# Fitting a nanobody to the acidic face of a bacterial threonine transporter

The surface this nanobody covers is built from helices and the loops between them. Aspartates and glutamates dot it, with aromatic and other greasy side chains in between. It belongs to a bacterial threonine transporter, of which the sequence here may be just one domain.

Target: MTDTITQSSPFNSALETGLRSVAILAEACPDEFDLRRLLYFDYLVVHSSDADGPDSLHPNTPLRNGELLVRRGIIERGLLLFIGRSLVERHARADGIFYAASDGAGPFLECLQSAYSQTLRERAAWALDTFGSLDDDELKSYFDARFERWTREFQAVQQPPELQL

Starting nanobody: QVQLVESGGGLVQAGGSLRLSCAASGRNFEILQRGWFRQAPGKERDIVAAISVSRGRTYYADSVKGRFTISRDNAKNTVYLQMNSLKPEDTAVYYCNALIRDLETREISHSWGQGTQVTVSS

Computed backbone of the complex, before any changes:
Amino acid sequence: MTDTITQSSPFNSALETGLRSVAILAEACPDEFDLRRLLYFDYLVVHSSDADGPDSLHPNTPLRNGELLVRRGIIERGLLLFIGRSLVERHARADGIFYAASDGAGPFLECLQSAYSQTLRERAAWALDTFGSLDDDELKSYFDARFERWTREFQAVQQPPELQL
Amino acid sequence: QVQLVESGGGLVQAGGSLRLSCAASGRNFEILQRGWFRQAPGKERDIVAAISVSRGRTYYADSVKGRFTISRDNAKNTVYLQMNSLKPEDTAVYYCNALIRDLETREISHSWGQGTQVTVSS
């Protein structure tokens, strides 16, 4: 191994995704997001240029078949990491599972000093400033009009086949 | 319906300055974000700057940070782009953009101006 090897692993991916969720939820405070709303905002944070926003955190990659299922799983794993650190709270409600930033999330994010973490917080702030007032139907309509494949995969995730009549 | 009208483009020497304006008019809409984009010949349209309406937070492309400033005048429903220390690479058609909530249909969409040419000669 050389001293210059950069890390690339599934754990780093879940940690990065969990950090994005913390940043999103901290900006959303005091609002709570379910996993569906987190999926929308995780996309907006990573691919902000696709929504005519600031330069994206990651290179633009078109959605592929099944990508939303993989992304949902990574977000869930990332949330578990930060729930374990008391930076995210999970609330079971009558209408679903919701997540919120804890009181510690803001101070935690402020301690991060890398260029990436600062850009991440800027993108989370942009996403919430711009799209945070939209309800789920308005977000769905925006995504439907702009991201054709997102809509088809998102509907499949939300409505299991056994519920169709 | 919203109409966006840019002004202030033109020809300028390298190192010079220009100020672009974009006035928004119309009825039955809410603006969520204002921005400036540019498109040079043979290139894709790229973001230059944006400002959120809710908190006034600004965002800049790396290539323009420290040289360009976005601002707004809510009373005039106008957004500005002050461009200083201009370089030949800044030559492009500049478009203003707004993210719009239609108050009647609740549809969310982007609206674009017609564009204004900025040419920076060496």

Every structure and outcome below is computed, and none has been checked by experiment. Residues are numbered sequentially along each chain rather than by an antibody scheme. The changes are all in the binder, mainly in its three binding loops, CDR1 to CDR3, and each variant is built on the best design so far.

## The CDR2 and CDR3 flanks

The first variant combines S54K in CDR2 with I108V in CDR3. Of the two designs, start and variant, the better predicted binder is the variant. Ser54 hydrogen-bonds to the backbone of the target's Asp129, while lysine only grazes that residue. The smaller Val108 still rests on the target's Leu134 and Tyr142, and binder Leu99 now reaches Tyr142 too. Closer packing may be the benefit, though neither change is tested alone. Both carry forward.

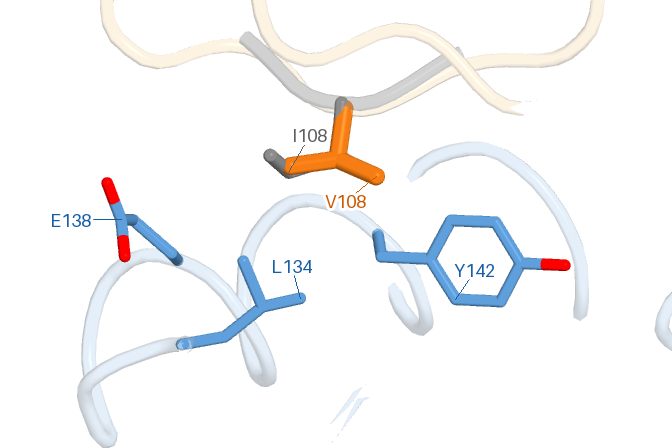
I108V beside Leu134, Glu138 and Tyr142, with the old side chain in gray, the new one in orange and target residues in blue. Only one of the repeated predictions is pictured each time, with dashes for its possible hydrogen bonds; only those that persist from model to model count as bonds in the text.

Next come Y59F in CDR2 and L99T in CDR3. By the model's reckoning, this variant is a far weaker binder than the best design so far, with no reliable docking position. Tyr59 ordinarily lies against the target's Pro54 and Trp126 and hydrogen-bonds to the latter's backbone, while Leu99 covers Phe131 and Tyr142. Removing a hydroxyl and a greasy contact together may be too much here.

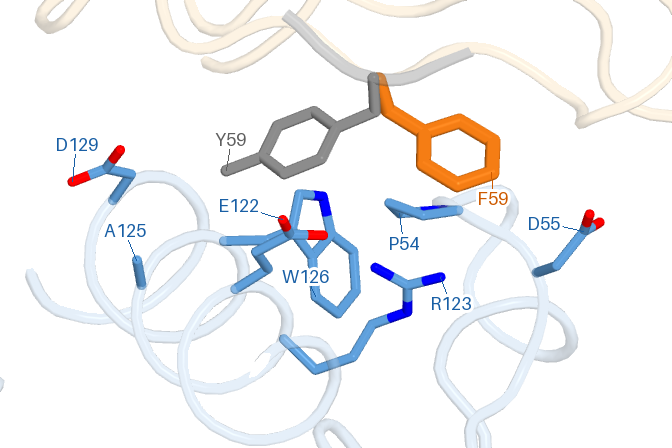
Y59F, overlaid on the earlier pose, near the target's Pro54, Ala125 and Trp126.

Under Q33I in CDR1, plus L99F, V108I and H110F in CDR3, predicted affinity moves sharply downward. Gln33 gives up hydrogen bonds to the target's Trp126 and Asp52 backbone. His110 loses its bonds to Tyr142 and the Ala51 backbone, and its replacement touches only Asp52. Phe99 spreads over more of the target and Ile108 trades Tyr142 for Glu138, but this packing apparently cannot make up for the losses.

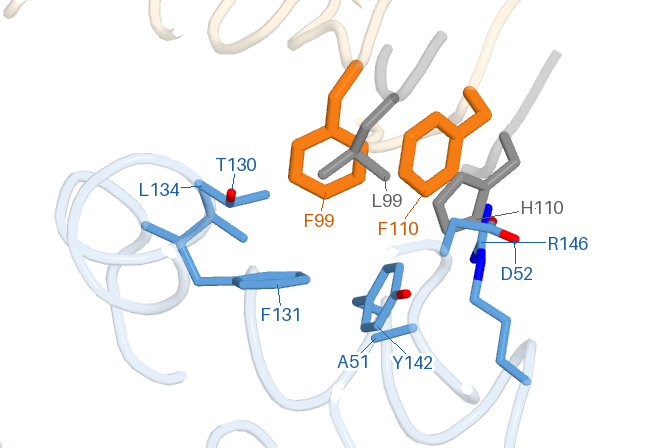
H110F and L99F among the target's Asp52, Phe131, Tyr142 and Arg146.

Computed affinity following S52D in CDR2 and R101I in CDR3 turns out much lower. Ser52 hydrogen-bonds to the target's Asp129, and aspartate puts one negative charge beside another. Isoleucine can lean on the target's Glu138 but cannot reproduce Arg101's salt bridge to it, or the hydrogen bonds to Ser133. Both changes look ill suited to an acidic surface.

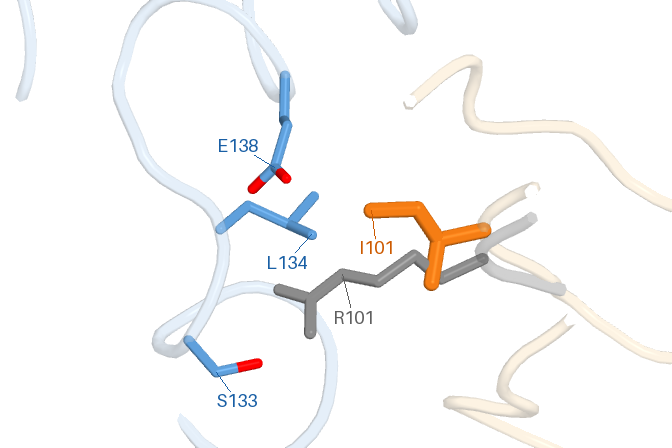
R101I beside the target's Ser133, Leu134 and Glu138.

## Around Trp126

Pairing Y59G in CDR2 with E107D in CDR3 makes the nanobody bind much worse in the model. Binder position 107 merely brushes the target's Ser141 with either acid. Glycine, however, strips away the ring that covers Pro54 and Trp126, and binder Arg57 loses its salt bridge to Asp129. The missing ring is the likelier cause.

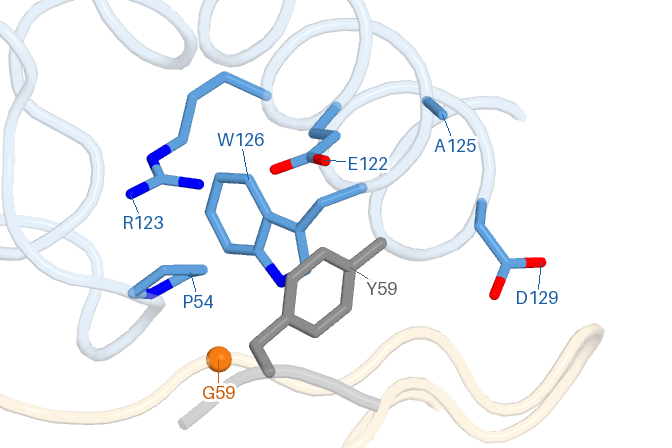
Y59G near the target's Pro54, Ala125 and Trp126.

Consider Q33V in CDR1 with R106N in CDR3. Relative to the best design so far, expected affinity is greatly lowered. Valine touches the target's Thr130 but cannot make glutamine's hydrogen bonds. Short, neutral Asn106 forfeits arginine's salt bridges to the target's Asp135 and Glu138, and binder Arg101 lets go of Ser133. Either change could account for the drop.

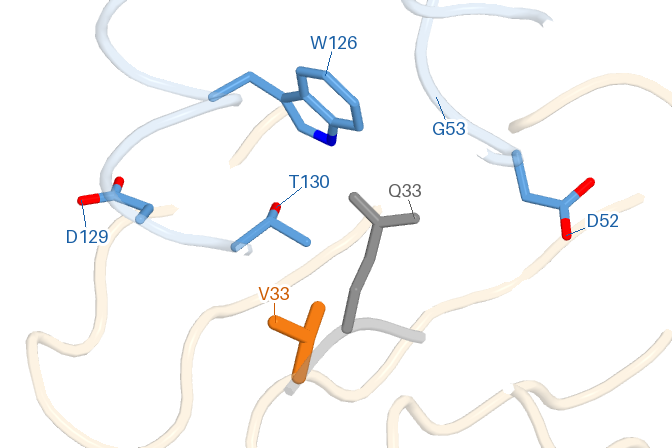
Q33V among the target's Asp52, Trp126 and Thr130.

Y59F now appears with N97W, at the base of CDR3. Between this variant and the best design so far, the better predicted binder is the latter, by a wide margin. No trustworthy complex emerges. Asn97 sits just within reach of the target's Asp52, where tryptophan may not fit, while position 59 again lacks the hydroxyl for bonding to Trp126.

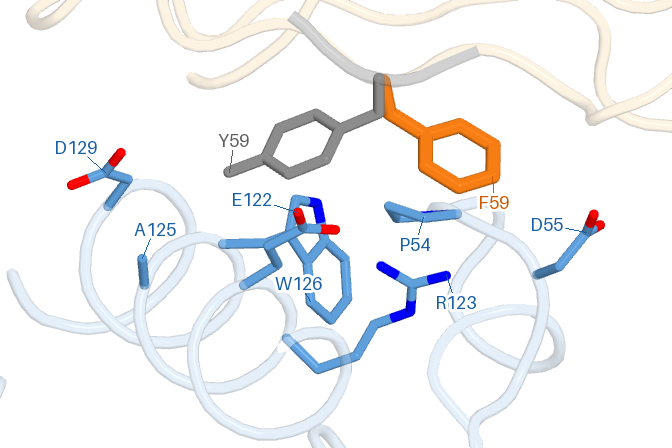
Y59F, placed on the earlier pose, with the target's Pro54, Glu122 and Trp126.

With L32Y in CDR1 and Y59W in CDR2, the model sees a much weaker binder. Tyr32 settles on the target's Leu134, which leucine only skims. Trp59 keeps Pro54 and Trp126, adds Ala125 and hydrogen-bonds to the Glu122 backbone instead of Trp126's. Binder Arg101 does lose its bonds to Ser133, but the contacts do not clearly explain so large a fall.

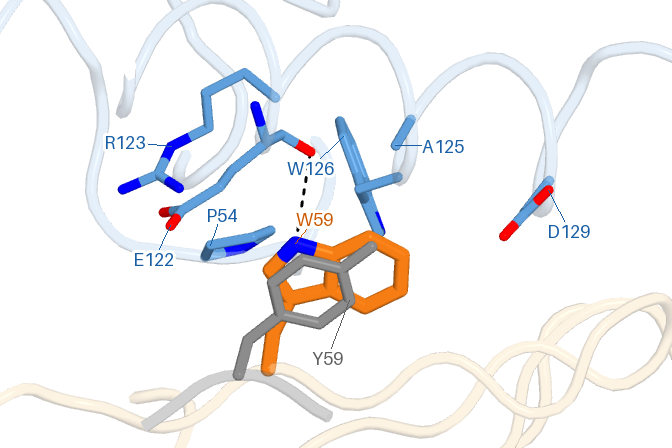
Y59W against the target's Pro54, Glu122, Ala125 and Trp126.

Under R34N in CDR1 together with Y59F, predicted affinity moves upward. Neither residue at position 34 holds a steady contact with the target. Phe59 loses the hydrogen bond but still covers Pro54 and Trp126, suggesting that the ring matters more than the hydroxyl. Binder Asn97 gains a hydrogen bond to the target's Asp52, while binder Arg55 and Arg57 lose salt bridges to Asp129. R34N may act indirectly, and Y59F's earlier setbacks evidently depend on the accompanying residues. Both changes are kept.

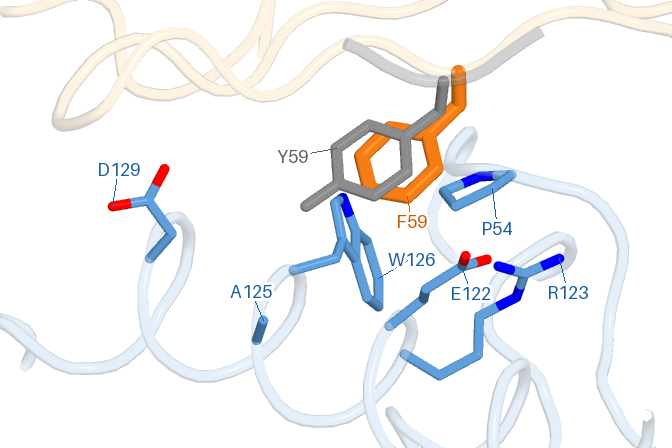
Y59F beside the target's Pro54, Ala125 and Trp126.

## The acidic sites and the ground between them

Modelled affinity following L32S in CDR1 and R101K, R106F and V108L in CDR3 turns out far lower. Position 32 stays marginal, Lys101 keeps the salt bridge to the target's Glu138, and Leu108 keeps Leu134 and Tyr142. The conspicuous loss is at binder position 106, where phenylalanine cannot pair with Asp135 or Glu138. This echoes R106N, though neither variant isolates the arginine.

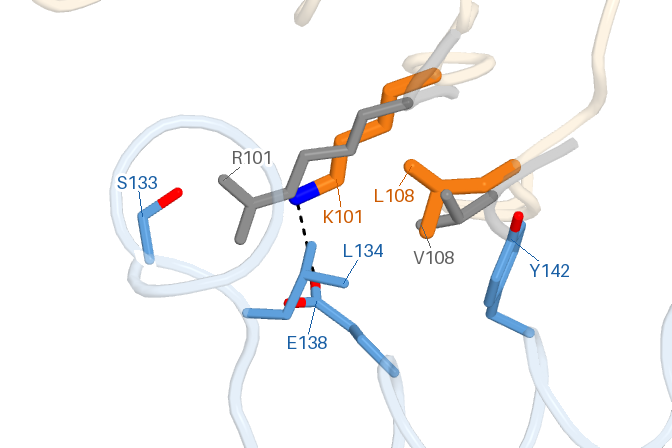
V108L and R101K near the target's Leu134, Glu138 and Tyr142.

Combining L32R and Q33L in CDR1 with N97R and L99S in CDR3 is predicted to make the nanobody bind far worse. The model cannot place it with confidence. The changes remove Gln33 and Asn97, which both hydrogen-bond to the target's Asp52, and the leucine covering Phe131 and Tyr142. Adding arginines is evidently not enough, even on an acidic face.

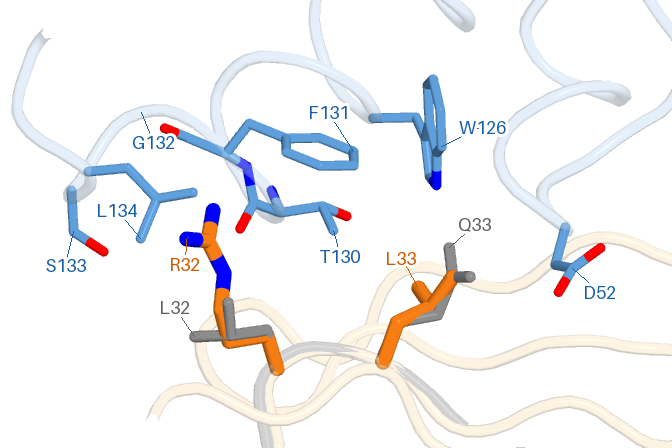
Q33L and L32R, overlaid on the earlier pose, near the target's Trp126, Thr130 and Leu134.

Take R55N in CDR2 with N97G in CDR3. Against the best design so far, computed affinity is much reduced. Asn55 still hydrogen-bonds to the target's Asp129 but lacks arginine's charge and its packing there, and binder Ser52 loses hold of the same residue. Gly97 has no side chain to bond with the target's Asp52. Loosening both acidic sites at once plausibly explains the result.

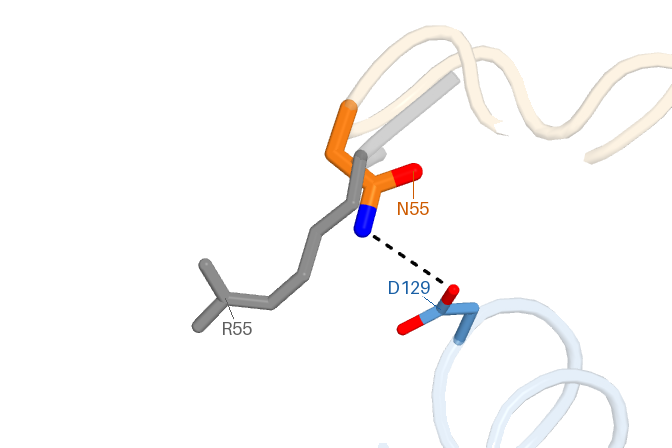
R55N beside the target's Asp129.

Another variant spans all three loops with Q33M, K54I, L99T and R101K. Of this and the best design so far, the better predicted binder is the variant. Flexible Met33 trades glutamine's hydrogen bonds for packing along the target's Trp126, Asp129 and Thr130. Ile54 makes no steady contact, Thr99 touches Thr130 rather than Phe131 and Tyr142, and Lys101 preserves the bridge to Glu138. Binder Arg57 also regains its bridge to Asp129.

No single change can take the credit, but L99T and R101K, seen earlier in losing variants, are workable in this company. All four carry forward.

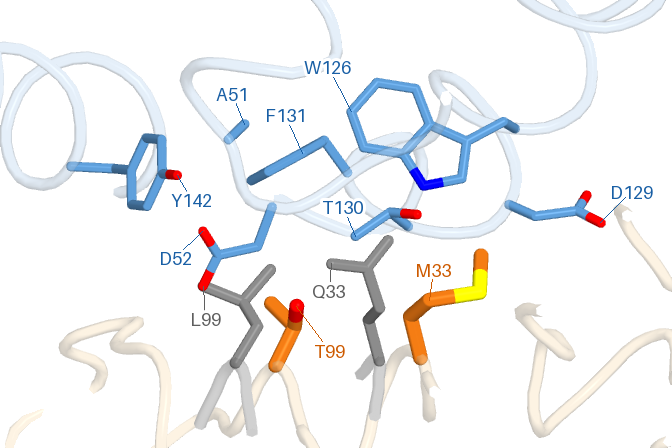
Q33M and L99T among the target's Trp126, Asp129, Thr130 and Phe131.

By the model's reckoning, R55K, R57E and F59I in CDR2, with R106M in CDR3, give a far weaker binder. There is no dependable pose to inspect. Arg55 and Arg57 normally both pair with the target's Glu27, and Arg57 with Asp129 too, so glutamate at 57 probably meets repulsion. The variant also discards the ring on Trp126 and the charge facing Asp135 and Glu138.

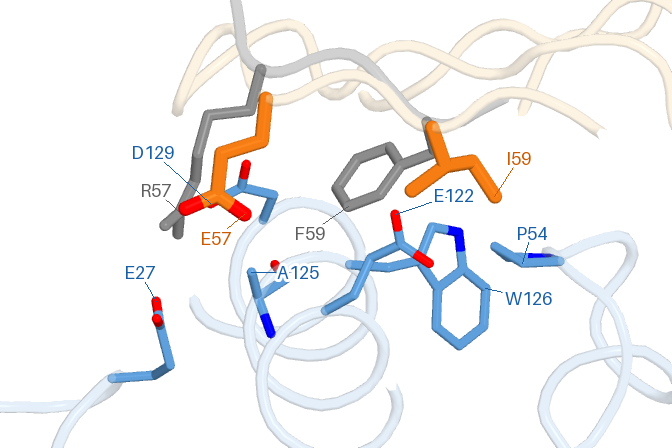
F59I and R57E, placed on the earlier pose, near the target's Glu27, Trp126 and Asp129.

## Asp52, Tyr142 and their neighbors

Under L32T in CDR1 and H110R in CDR3, expected affinity falls steeply. The binder's placement becomes uncertain. Leu32 is only a glancing contact, whereas His110 nestles among the target's Ala51, Asp52, Tyr142 and Arg146, hydrogen-bonding to Asp52 and Tyr142. A long, charged arginine may fit poorly there, especially next to Arg146.

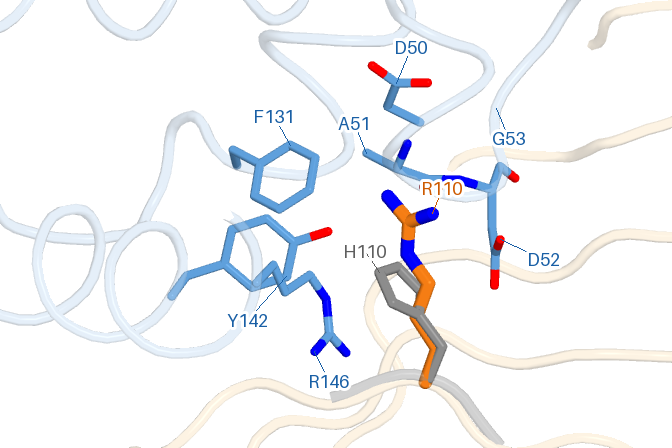
H110R, overlaid on the earlier pose, among the target's Asp52, Tyr142 and Arg146.

Predicted affinity following M33I in CDR1 and K101R, V108I and H110F in CDR3 turns out much lower. The whole binder shifts. Ile33 keeps only the target's Thr130, and Phe110 lies on Tyr142, Ala145 and Arg146 without histidine's hydrogen bonds. Arg101 gains a bond to Ser133 and Ile108 one to Ser141, but binder Ile47 leaves Gly53 and Pro54. Met33 and His110 may help hold the original alignment.

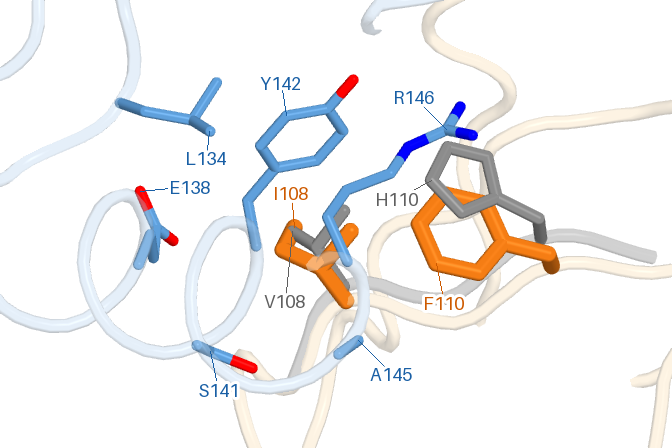
H110F and V108I near the target's Ser141, Tyr142 and Arg146, with the old binder laid onto the new pose.

M33L in CDR1, R57K in CDR2, and N97F and T99S in CDR3 together make the nanobody bind much worse in the model. No convincing arrangement is found. Most of these changes are conservative, but N97F removes the hydrogen bond to the target's Asp52 and adds bulk, as N97W did. Branched leucine may also follow Trp126 and Thr130 less well than methionine.

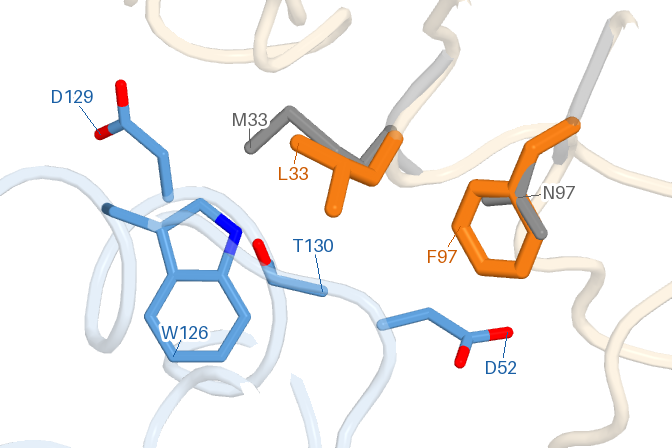
M33L and N97F, placed on the earlier pose, near the target's Asp52, Trp126 and Thr130.

Consider R57G in CDR2 with N97D, K101S and V108I in CDR3. Relative to the best design so far, predicted affinity is sharply lowered. The model again finds no settled pose. Gly57 and Ser101 cannot form the salt bridges to the target's Glu27, Asp129 and Glu138, and Asp97 would face the like-charged Asp52. These electrostatic costs probably matter more than the extra carbon at position 108.

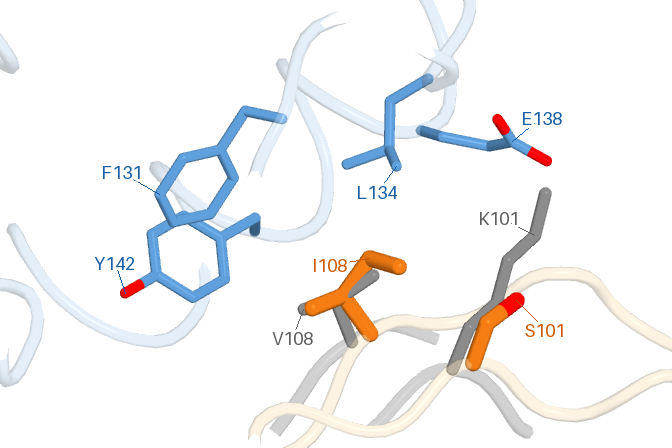
V108I and K101S, overlaid on the earlier pose, near the target's Leu134, Glu138 and Tyr142.

## What this surface wants

The best design overall is the variant that introduced Met33. It differs from the start by Q33M, R34N, S54I, Y59F, L99T, R101K and I108V, and is predicted to bind far better, with a confidently modelled interface.

Final nanobody: QVQLVESGGGLVQAGGSLRLSCAASGRNFEILMNGWFRQAPGKERDIVAAISVIRGRTFYADSVKGRFTISRDNAKNTVYLQMNSLKPEDTAVYYCNATIKDLETREVSHSWGQGTQVTVSS

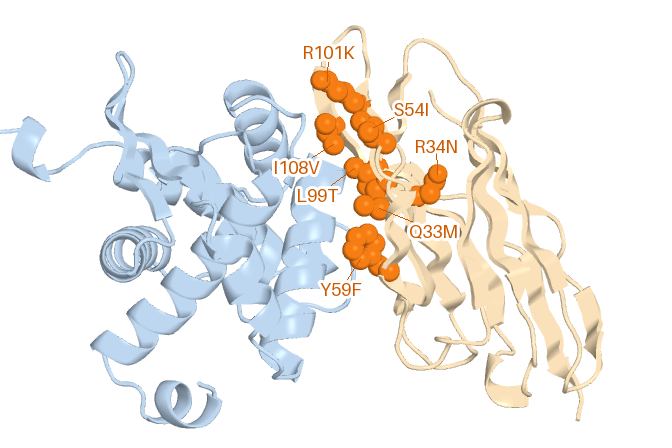
The final complex, with the target in pale blue, the binder in pale orange and side chains that differ from the start as orange spheres.

Because the changes come in groups, each position's role is an inference. The predictions favor positive side chains aimed at the target's acids: binder Arg55 and Arg57 toward Glu27 and Asp129, Arg106 toward Asp135 and Glu138, and lysine or arginine at 101 toward Glu138. They also favor neutral hydrogen-bonding partners, with binder Ser52 on Asp129, Asn97 on the target's Asp52, and His110 between that aspartate and Tyr142.

For packing, the model prefers phenylalanine or tyrosine at binder position 59 over Trp126, methionine or glutamine at 33, and a compact valine at 108 against Leu134 and Tyr142. Framework Phe37 and Ile47 cover the target's Asp52 to Pro54 loop. Position 54 needs no steady contact, and 99 accepts leucine or threonine depending on the surrounding sequence.

The predictions argue against acids at binder positions 52, 57 and 97, bulk at 97, branched hydrophobic residues at 33, and giving up Arg106, His110 or the ring at 59.